The target is a DUF4251 domain-containing protein from Mucilaginibacter.

Target sequence: MSKTIKTFIFILSFFLATQLSYGQKQLLSYEDMKYLIENNLGKADTFMVAKGYTITKSNIKKKTRTYMATMQGGTKSSVEVRADGRKIFVEIDTDDISQYNMIHNSIAQFLVTSGTVPADIQSYNVKDLGMIYISINDTVPYSPIRKDYDIHLVADKNITSYN

Starting nanobody, numbered sequentially along the chain: QVQLQESGGGLVQAGGSLRLSCAASGSIASAVQTGWYRQAPGKEREFVAAILRGGGTNYADSVKGRFTISRDNAKNTVYLQMNSLKPEDTAVYYCAVLLDDDTGEPYWGQGTQVTVSS

Backbone model:
């Protein structure tokens, strides 16, 4: 294989890898959730819009924001952030399995195997974030079967002022 | 609370341009987000473009590079410049303003029809 052909294949591989990374910007990672709990709602707005979300609800008295994105492939994610005293709540509702996998794969080792949590809810005690509760529900009884993932983070580490 | 009035819609041939305006009855300078949505017959309302309080903008992938949102706070008006229009852009376009109030929901205009003929 000539040097020119080997160079082209290498460059094409780089280009493909960077395209895959850009196509995942709307997926919220462990570090993205950490950012949301460590910052005020004004910074959350800028951050989530940069991730490709739109702000769909904002309530000053409830200290909440709701963000939505339509993913490539037509799946949707809804994110609610609420600051309540010393607690910060982040809820991700999504039918995108890649979003579920991104969070679950980073926290799987923190699974809590005891307690009174309902059997259809998985609980994780995650260092540096807080308690994460995940429930998984089928969205339709027939094909294609799609799942709804509800990921609830309850953080008790930071007090966020409403801005 | 704020009342919103869209204008600038109409019939245009593919490849053409339109500029939508949304006049607000009150200040939108402190709005969390001001933007445009659209709804084609038989489809859900979809996001088009938005501008944040701090000036940042966001666009749906289907309109990036063709549409530009802008805001004139002194006139309480937000604009959507639509270039290189396609038949797929045919929809009723709605202005939306998200205030940081206790309703929690956006304020909506009544919409303006944009029809792009091939």
């Amino acid at each position: 294989m000539s040097k020119t052909i080997k160079t082209f294949i290498f460059i094409l591989s780089f280009f493909l890898a960077t395209q895959l990374s850009y196509g995942q910007k709307q997926l919220l990672s462990y570090e993205d959730m950490k950012y949301l709990i460590e910052n005020n709602l004004g910074k959350a707005d800028t951050f989530m819009v940069a991730k490709g979300y739109t702000i769909t609800k904002s309530n000053i008295k409830k200290k909440t924001r709701t963000y939505m994105a339509t993913m490539q492939g037509g799946t949707k994610s809804s994110v609610e952030v609420r600051a309540d005293g010393r607690k910060i709540f982040v809820e991700i509702d999504t039918d995108d399995i890649s979003q579920y996998n991104m969070i679950h794969n980073s926290i799987a080792q923190f699974l809590v195997t005891s307690g009174t949590v309902p059997a259809d809810i998985q609980s994780y005690n995650v260092k540096d974030l807080g308690m994460i509760y995940i429930s998984i529900n089928d969205t339709v009884p027939y094909s294609p079967i799609r799942k709804d993932y509800d990921i609830h983070l309850v953080a008790d580490k930071n007090i966020t002022s409403y801005n | 609370q704020v009342q919103l009035q869209e204008s600038g819609g109409g019939l245009v041939q593919a490849g053409g341009s339109l500029r939508l305006s949304c006049a607000a009855s009150g200040s939108i300078a402190s709005a969390v987000q001001t933007g445009w949505y659209r709804q084609a017959p038989g489809k859900e309302r979809e996001f088009v473009a938005a501008i944040l309080r701090g000036g940042g903008t966001n666009y749906a992938d289907s309109v990036k590079g063709r549409f530009t949102i802008s805001r004139d706070n002194a006139k309480n008006t937000v604009y959507l410049q639509m270039n290189s229009l396609k038949p797929e852009d045919t929809a009723v376009y709605y202005c939306a303003v998200l205030l940081d109030d206790d309703t929690g929901e956006p304020y909506w205009g009544q919409g303006t029809q944009v029809t792009v003929s091939s």

All structures and binding outcomes here come from calculation, not from experiment.

## Step 1: Position 52

L52R is predicted to impair binding severely. The binder's Leu52, in CDR2, rests against target Val49 and Ile55, whereas the arginine variant cannot be placed reliably on the target. A charged side chain is probably a poor partner for these two hydrocarbon groups. The starting design remains the current lead.

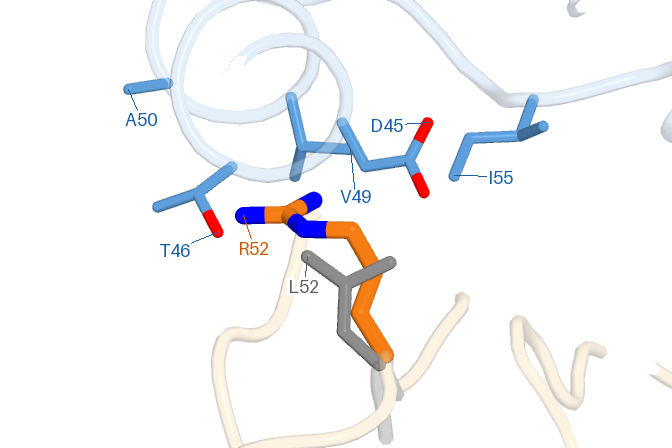
L52R overlaid on the starting pose near target Val49 and Ile55, with the old side chain gray, the new one orange and target residues blue. Throughout, dashed lines are the polar contacts of just the one model drawn; the text counts only contacts that most of the models share.

## Step 2: Position 100

D100E leaves predicted binding essentially unchanged. In CDR3, Asp100 hydrogen-bonds to target Ser58, lies against Ile60 and forms a salt bridge with Arg65. Glutamate, one carbon longer, loses the Ser58 bond but keeps the other two contacts, which apparently suffice. The mutation is not adopted.

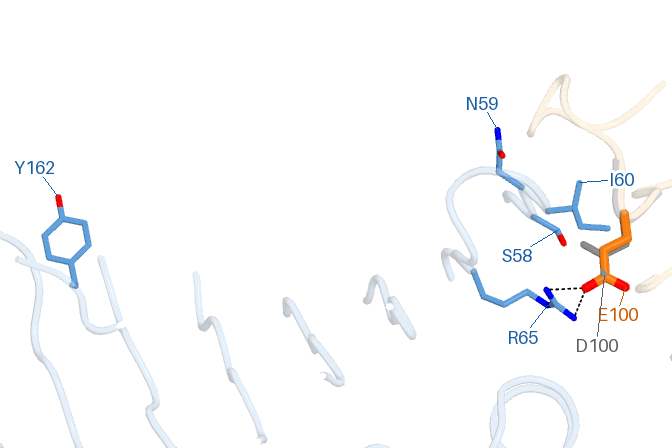
D100E with target Ser58, Ile60 and Arg65.

## Step 3: Positions 33 and 106

With Q33W+P106S, the modelled interface deteriorates sharply. Gln33 in CDR1 contacts target Ile55 and hydrogen-bonds to its backbone, while Pro106 in CDR3 only grazes target Thr56. The variant has no dependable binding geometry. Tryptophan may be too bulky to reproduce the glutamine's bond, but the serine could also contribute.

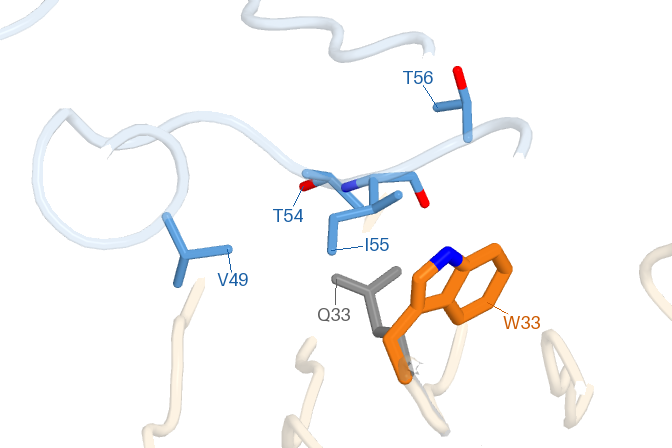
Q33W overlaid on the starting pose, with target Thr54, Ile55 and Thr56.

## Step 4: Position 106

P106R is strongly disfavored by the calculation. The binder's placement becomes uncertain, which the proline's marginal contact with target Thr56 does not explain. Proline restricts the backbone and may help shape CDR3, a role that neither arginine nor serine would fill.

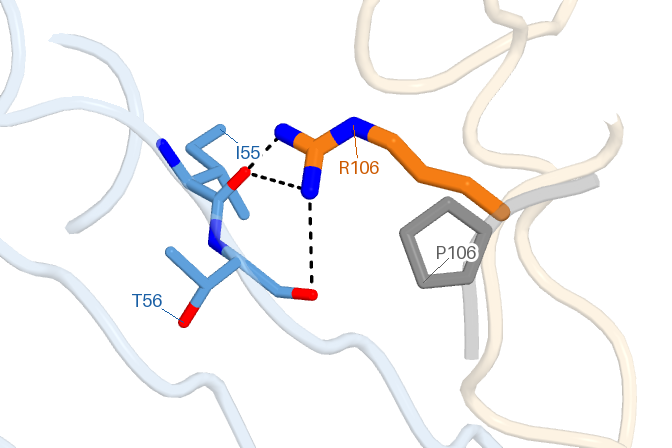
P106R with target Ile55 and Thr56.

## Step 5: Positions 33 and 52

Q33K+L52Y is far inferior by the score. Both original binder residues meet target Ile55, and no credible complex emerges once they are replaced. Lysine brings charge beside a nonpolar side chain, and tyrosine needs more room than leucine. Either could be responsible.

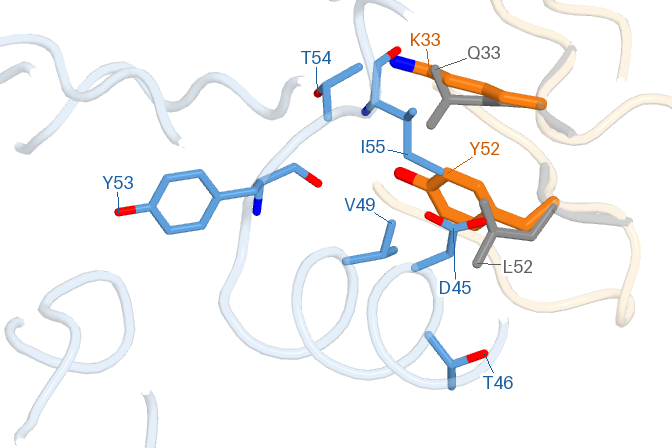
Q33K+L52Y overlaid on the starting pose, with target Val49, Thr54 and Ile55.

## Step 6: Positions 100 and 101

Predicted binding is greatly reduced by D100E+D101G, and the docking is no longer well defined. The binder's Asp101 only brushes target Ser58, Asn59 and Ile60. Since D100E alone is neutral, suspicion falls on the glycine, alone or in combination, which may make CDR3 too flexible.

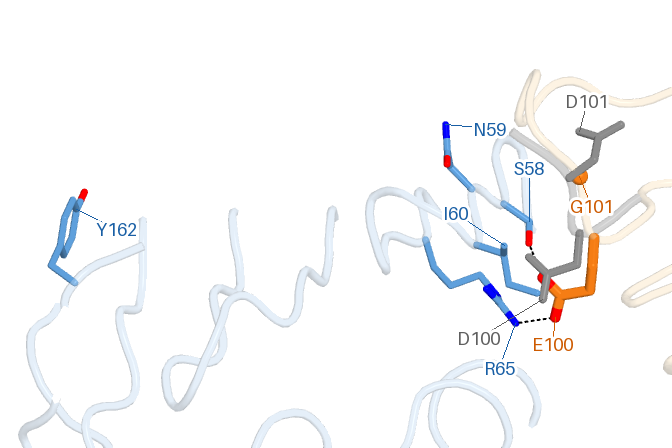
D100E+D101G with target Ser58, Asn59, Ile60 and Arg65.

## Step 7: Position 57

T57S makes no appreciable difference to the score. Thr57 in CDR2 has only a glancing contact with target Val49, and serine has no persistent contact at all. The lost methyl group seems to contribute little, and the current lead keeps threonine.

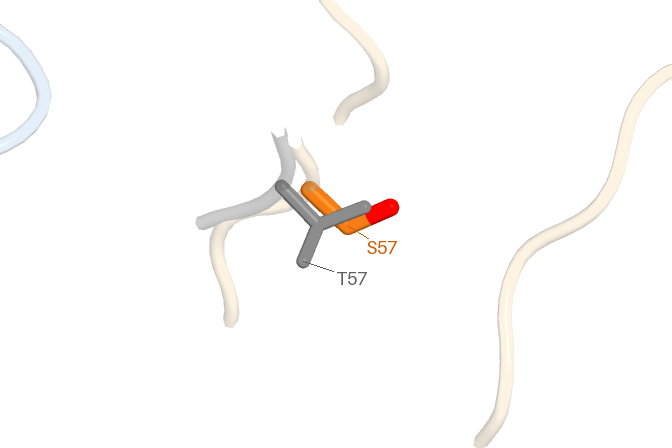
T57S, with no target residue near enough to be drawn.

## Step 8: Positions 98 and 100

The calculation heavily disfavors L98Y+D100W. In CDR3, Leu98 lies along target Ile55, Lys57 and Ser58, and Asp100 pairs with target Arg65. The variant lacks a trustworthy pose. Two aromatic rings may crowd this strand of the target, and tryptophan cannot make the salt bridge.

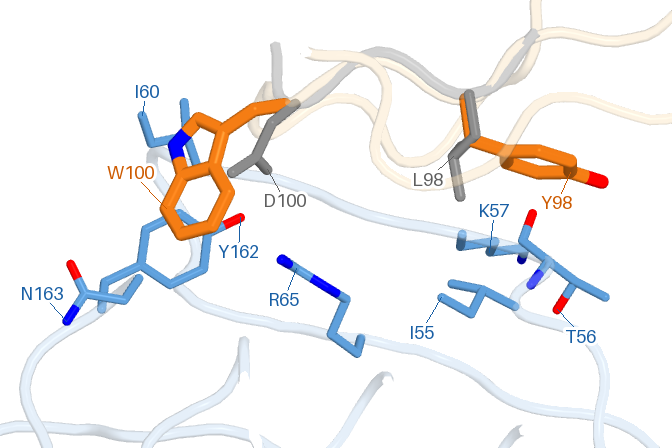
L98Y+D100W overlaid on the starting pose, with target Ile55, Lys57, Ile60 and Arg65.

## Step 9: Positions 57 and 98

T57W+L98F is predicted to impair binding substantially. The binder again finds no convincing position, so Leu98's fit along the target strand has no clear successor. Both variants with a ring at 98 fare poorly, suggesting limited space, although each carries a tryptophan elsewhere that could be the cause.

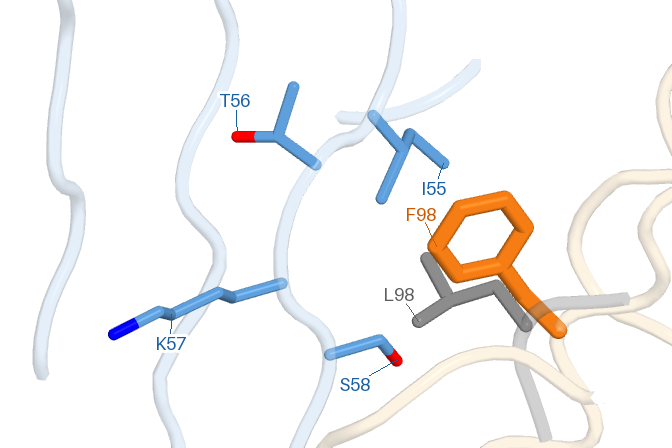
L98F with target Ile55, Thr56, Lys57 and Ser58.

## Step 10: Positions 100 and 101

D100E+D101E is inferior by the score. The binder's Glu100 keeps its contacts with target Ile60 and Arg65 but lacks the Ser58 bond, as in step 2. Glu101 gains a backbone-to-backbone hydrogen bond with Ile60. These contacts do not explain the decline, and the starting design is still the current lead.

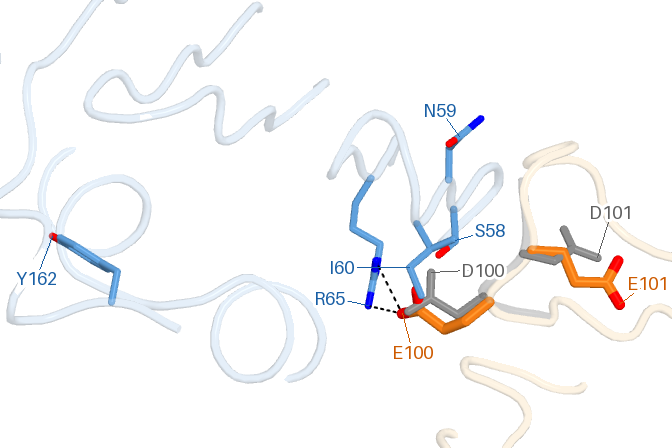
D100E+D101E with target Ser58, Asn59, Ile60 and Arg65.

## Step 11: Position 104

G104D is predicted to improve binding. Gly104 in CDR3 offers only a backbone hydrogen bond to the backbone of target Ser58. Aspartate preserves it, adds a hydrogen bond and close contact with target Asn59, and forms a salt bridge with target Lys62.

An acid suits this lysine-rich loop, and the gains apparently outweigh the loss of packing between binder Glu105 and target Lys57. In this model, binder Asp101 also makes a backbone bond with target Ile60. The variant becomes the current lead.

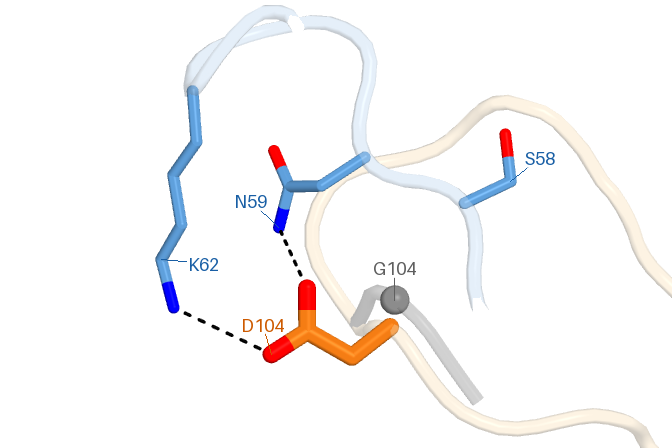
G104D with target Ser58, Asn59 and Lys62.

## Step 12: Positions 53 and 104

The modelled interface deteriorates markedly with R53D+D104N. Arg53 in CDR2 sits near the like-charged target Arg65, and aspartate removes that repulsion without finding a stable partner. Asn104 still touches target Asn59 but loses both hydrogen bonds and the Lys62 salt bridge. Binder Asp101 also loses its bond to target Ile60. The CDR3 losses plausibly drive the result, though neither mutation is isolated.

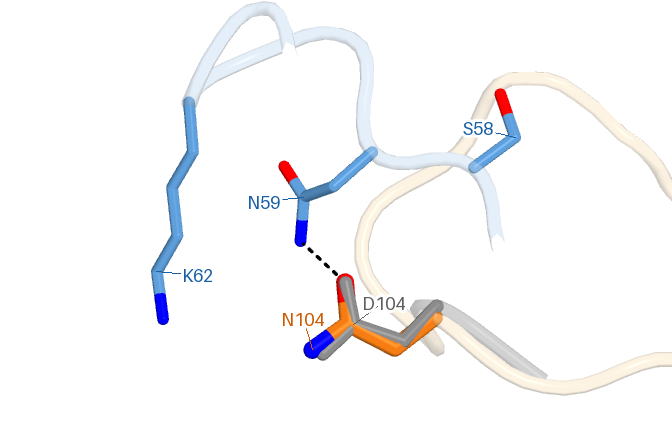
D104N with target Ser58, Asn59 and Lys62.

## Step 13: Positions 53 and 104

Predicted binding is reduced by R53S+D104G. The binder's Ser53 makes no lasting contact, and Gly104 retains only the backbone bond to target Ser58. Binder Glu105 regains its packing against target Lys57, while Asp101 loses its bond to Ile60. The result largely looks like a reversal of step 11, for which removing the positive charge at 53 does not compensate.

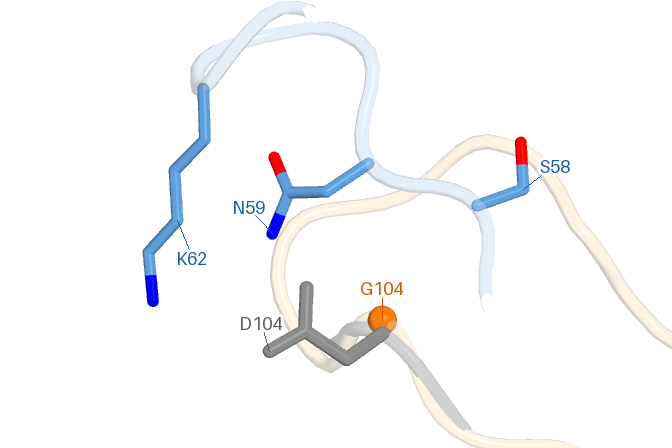
D104G with target Ser58, Asn59 and Lys62.

## Step 14: Position 100

D100T is far inferior by the score. In the current lead, Asp100 hydrogen-bonds to target Ser58 and the Ile60 backbone, lies against Ile60 and pairs with Arg65. With threonine, no reliable complex is obtained. Its short, branched side chain probably cannot reach Arg65 as aspartate and glutamate do.

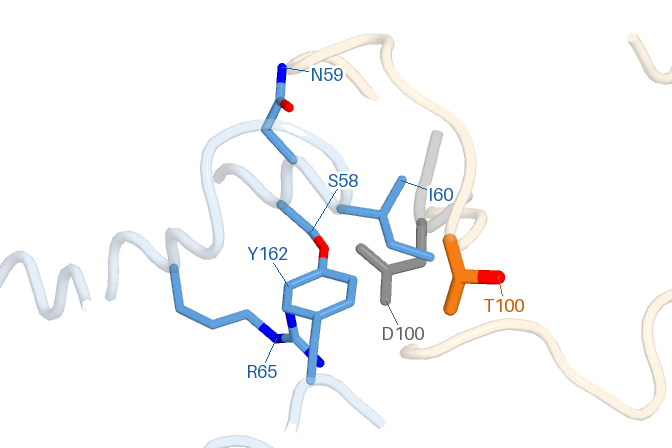
D100T with target Ser58, Ile60 and Arg65.

## Step 15: Positions 32 and 100

V32L+D100N is favored by the calculation. In CDR1, Val32 touches target Ile55 and Arg65, whereas leucine contacts only Arg65. Asn100 trades the Arg65 salt bridge for a hydrogen bond, keeps the bond to the Ile60 backbone, bonds to Ser58 through its own backbone, and nestles against both Ser58 and Ile60.

Elsewhere, binder Asn58 gains contact with target Gly52, and binder Arg53 is no longer close to target Arg65. Position 100 thus appears to need suitable shape and hydrogen bonding more than charge. The gain cannot be assigned to either mutation alone, and both join G104D in the current lead.

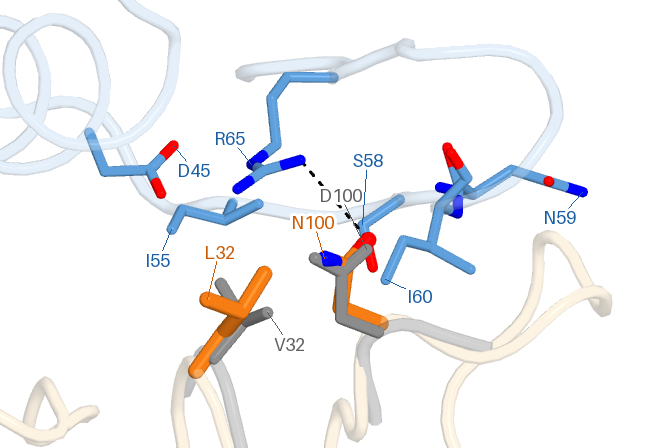
V32L+D100N with target Ile55, Ser58, Ile60 and Arg65.

## Step 16: Positions 58 and 104

N58I+D104T is predicted to impair binding severely, leaving the binder's orientation unresolved. Asn58 in CDR2 hydrogen-bonds to the backbone of target Gly52 and Tyr53, which an isoleucine side chain cannot do. Threonine at 104 cannot supply the salt bridge to target Lys62. Two polar anchors are removed together, so their shares are unknown.

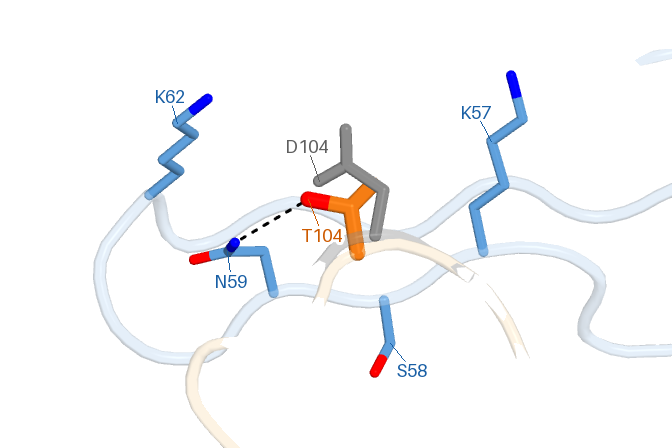
D104T with target Ser58, Asn59 and Lys62.

## Step 17: Position 104

With D104E, predicted binding is greatly reduced. Glutamate keeps the aspartate's bonds to target Ser58, Asn59 and Lys62 and adds packing against Asn59, and binder Glu105 again rests on target Lys57. However, binder Asn100 loses its Ser58 contacts and its bond to the Ile60 backbone. The extra carbon may shift CDR3, preserving local contacts at the expense of those further along the loop. Asp104 is retained.

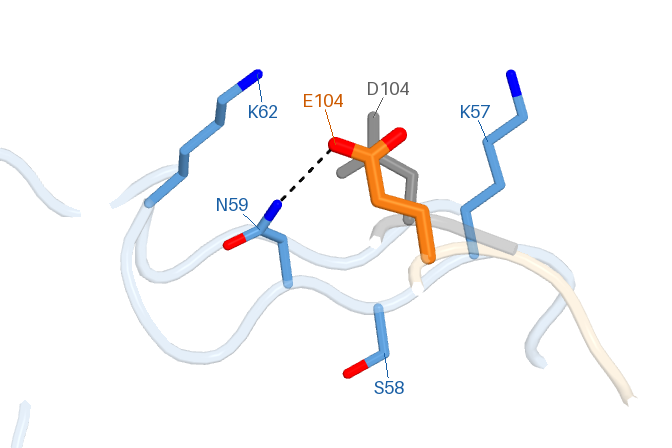
D104E with target Lys57, Ser58, Asn59 and Lys62.

## The resulting design

The best design is that of step 15, carrying V32L+D100N+G104D. It is far superior to the start by the score, and its modelled interface is of moderate confidence.

Final sequence: QVQLQESGGGLVQAGGSLRLSCAASGSIASALQTGWYRQAPGKEREFVAAILRGGGTNYADSVKGRFTISRDNAKNTVYLQMNSLKPEDTAVYYCAVLLNDDTDEPYWGQGTQVTVSS

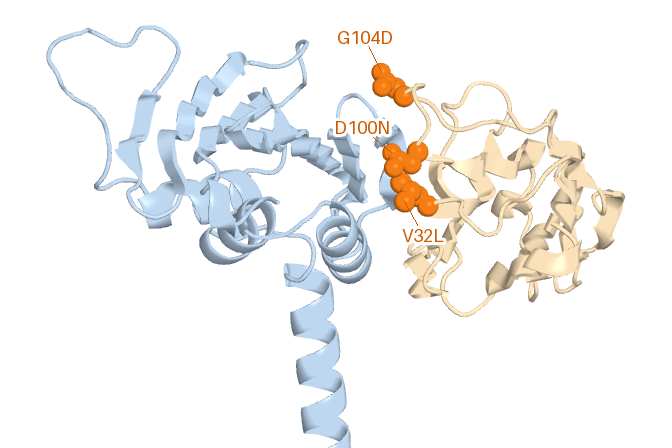
The whole final complex, with the target pale blue, the binder pale orange and the side chains that differ from the start as orange spheres.

## What the predictions favor

The modelled interface depends on CDR3 following the target from Ile55 to Lys62. The clearest preference is for aspartate at binder position 104, which reaches target Asn59 and Lys62. Glycine is tolerated there but inferior, and glutamate is strongly disfavored despite its charge. Position 100 favors a polar side chain that reaches target Arg65: aspartate, glutamate or, in the best design, asparagine accompanied by Leu32. Binder Asp102 and Glu105, never varied, add salt bridges to target Lys61 and Lys57.

Around target Val49 and Ile55, the predictions favor keeping medium-sized nonpolar leucines at binder positions 52 and 98, with Gln33 and Asn58 bonding to the target backbone. Of these, only position 52 is tested alone. Binder Asp101 and Pro106 are also worth keeping, possibly for loop shape.

The single mutations to avoid are arginine at 52 or 106, threonine at 100 and glutamate at 104. Every variant that introduces an aromatic ring is also strongly disfavored, although always with a second mutation present.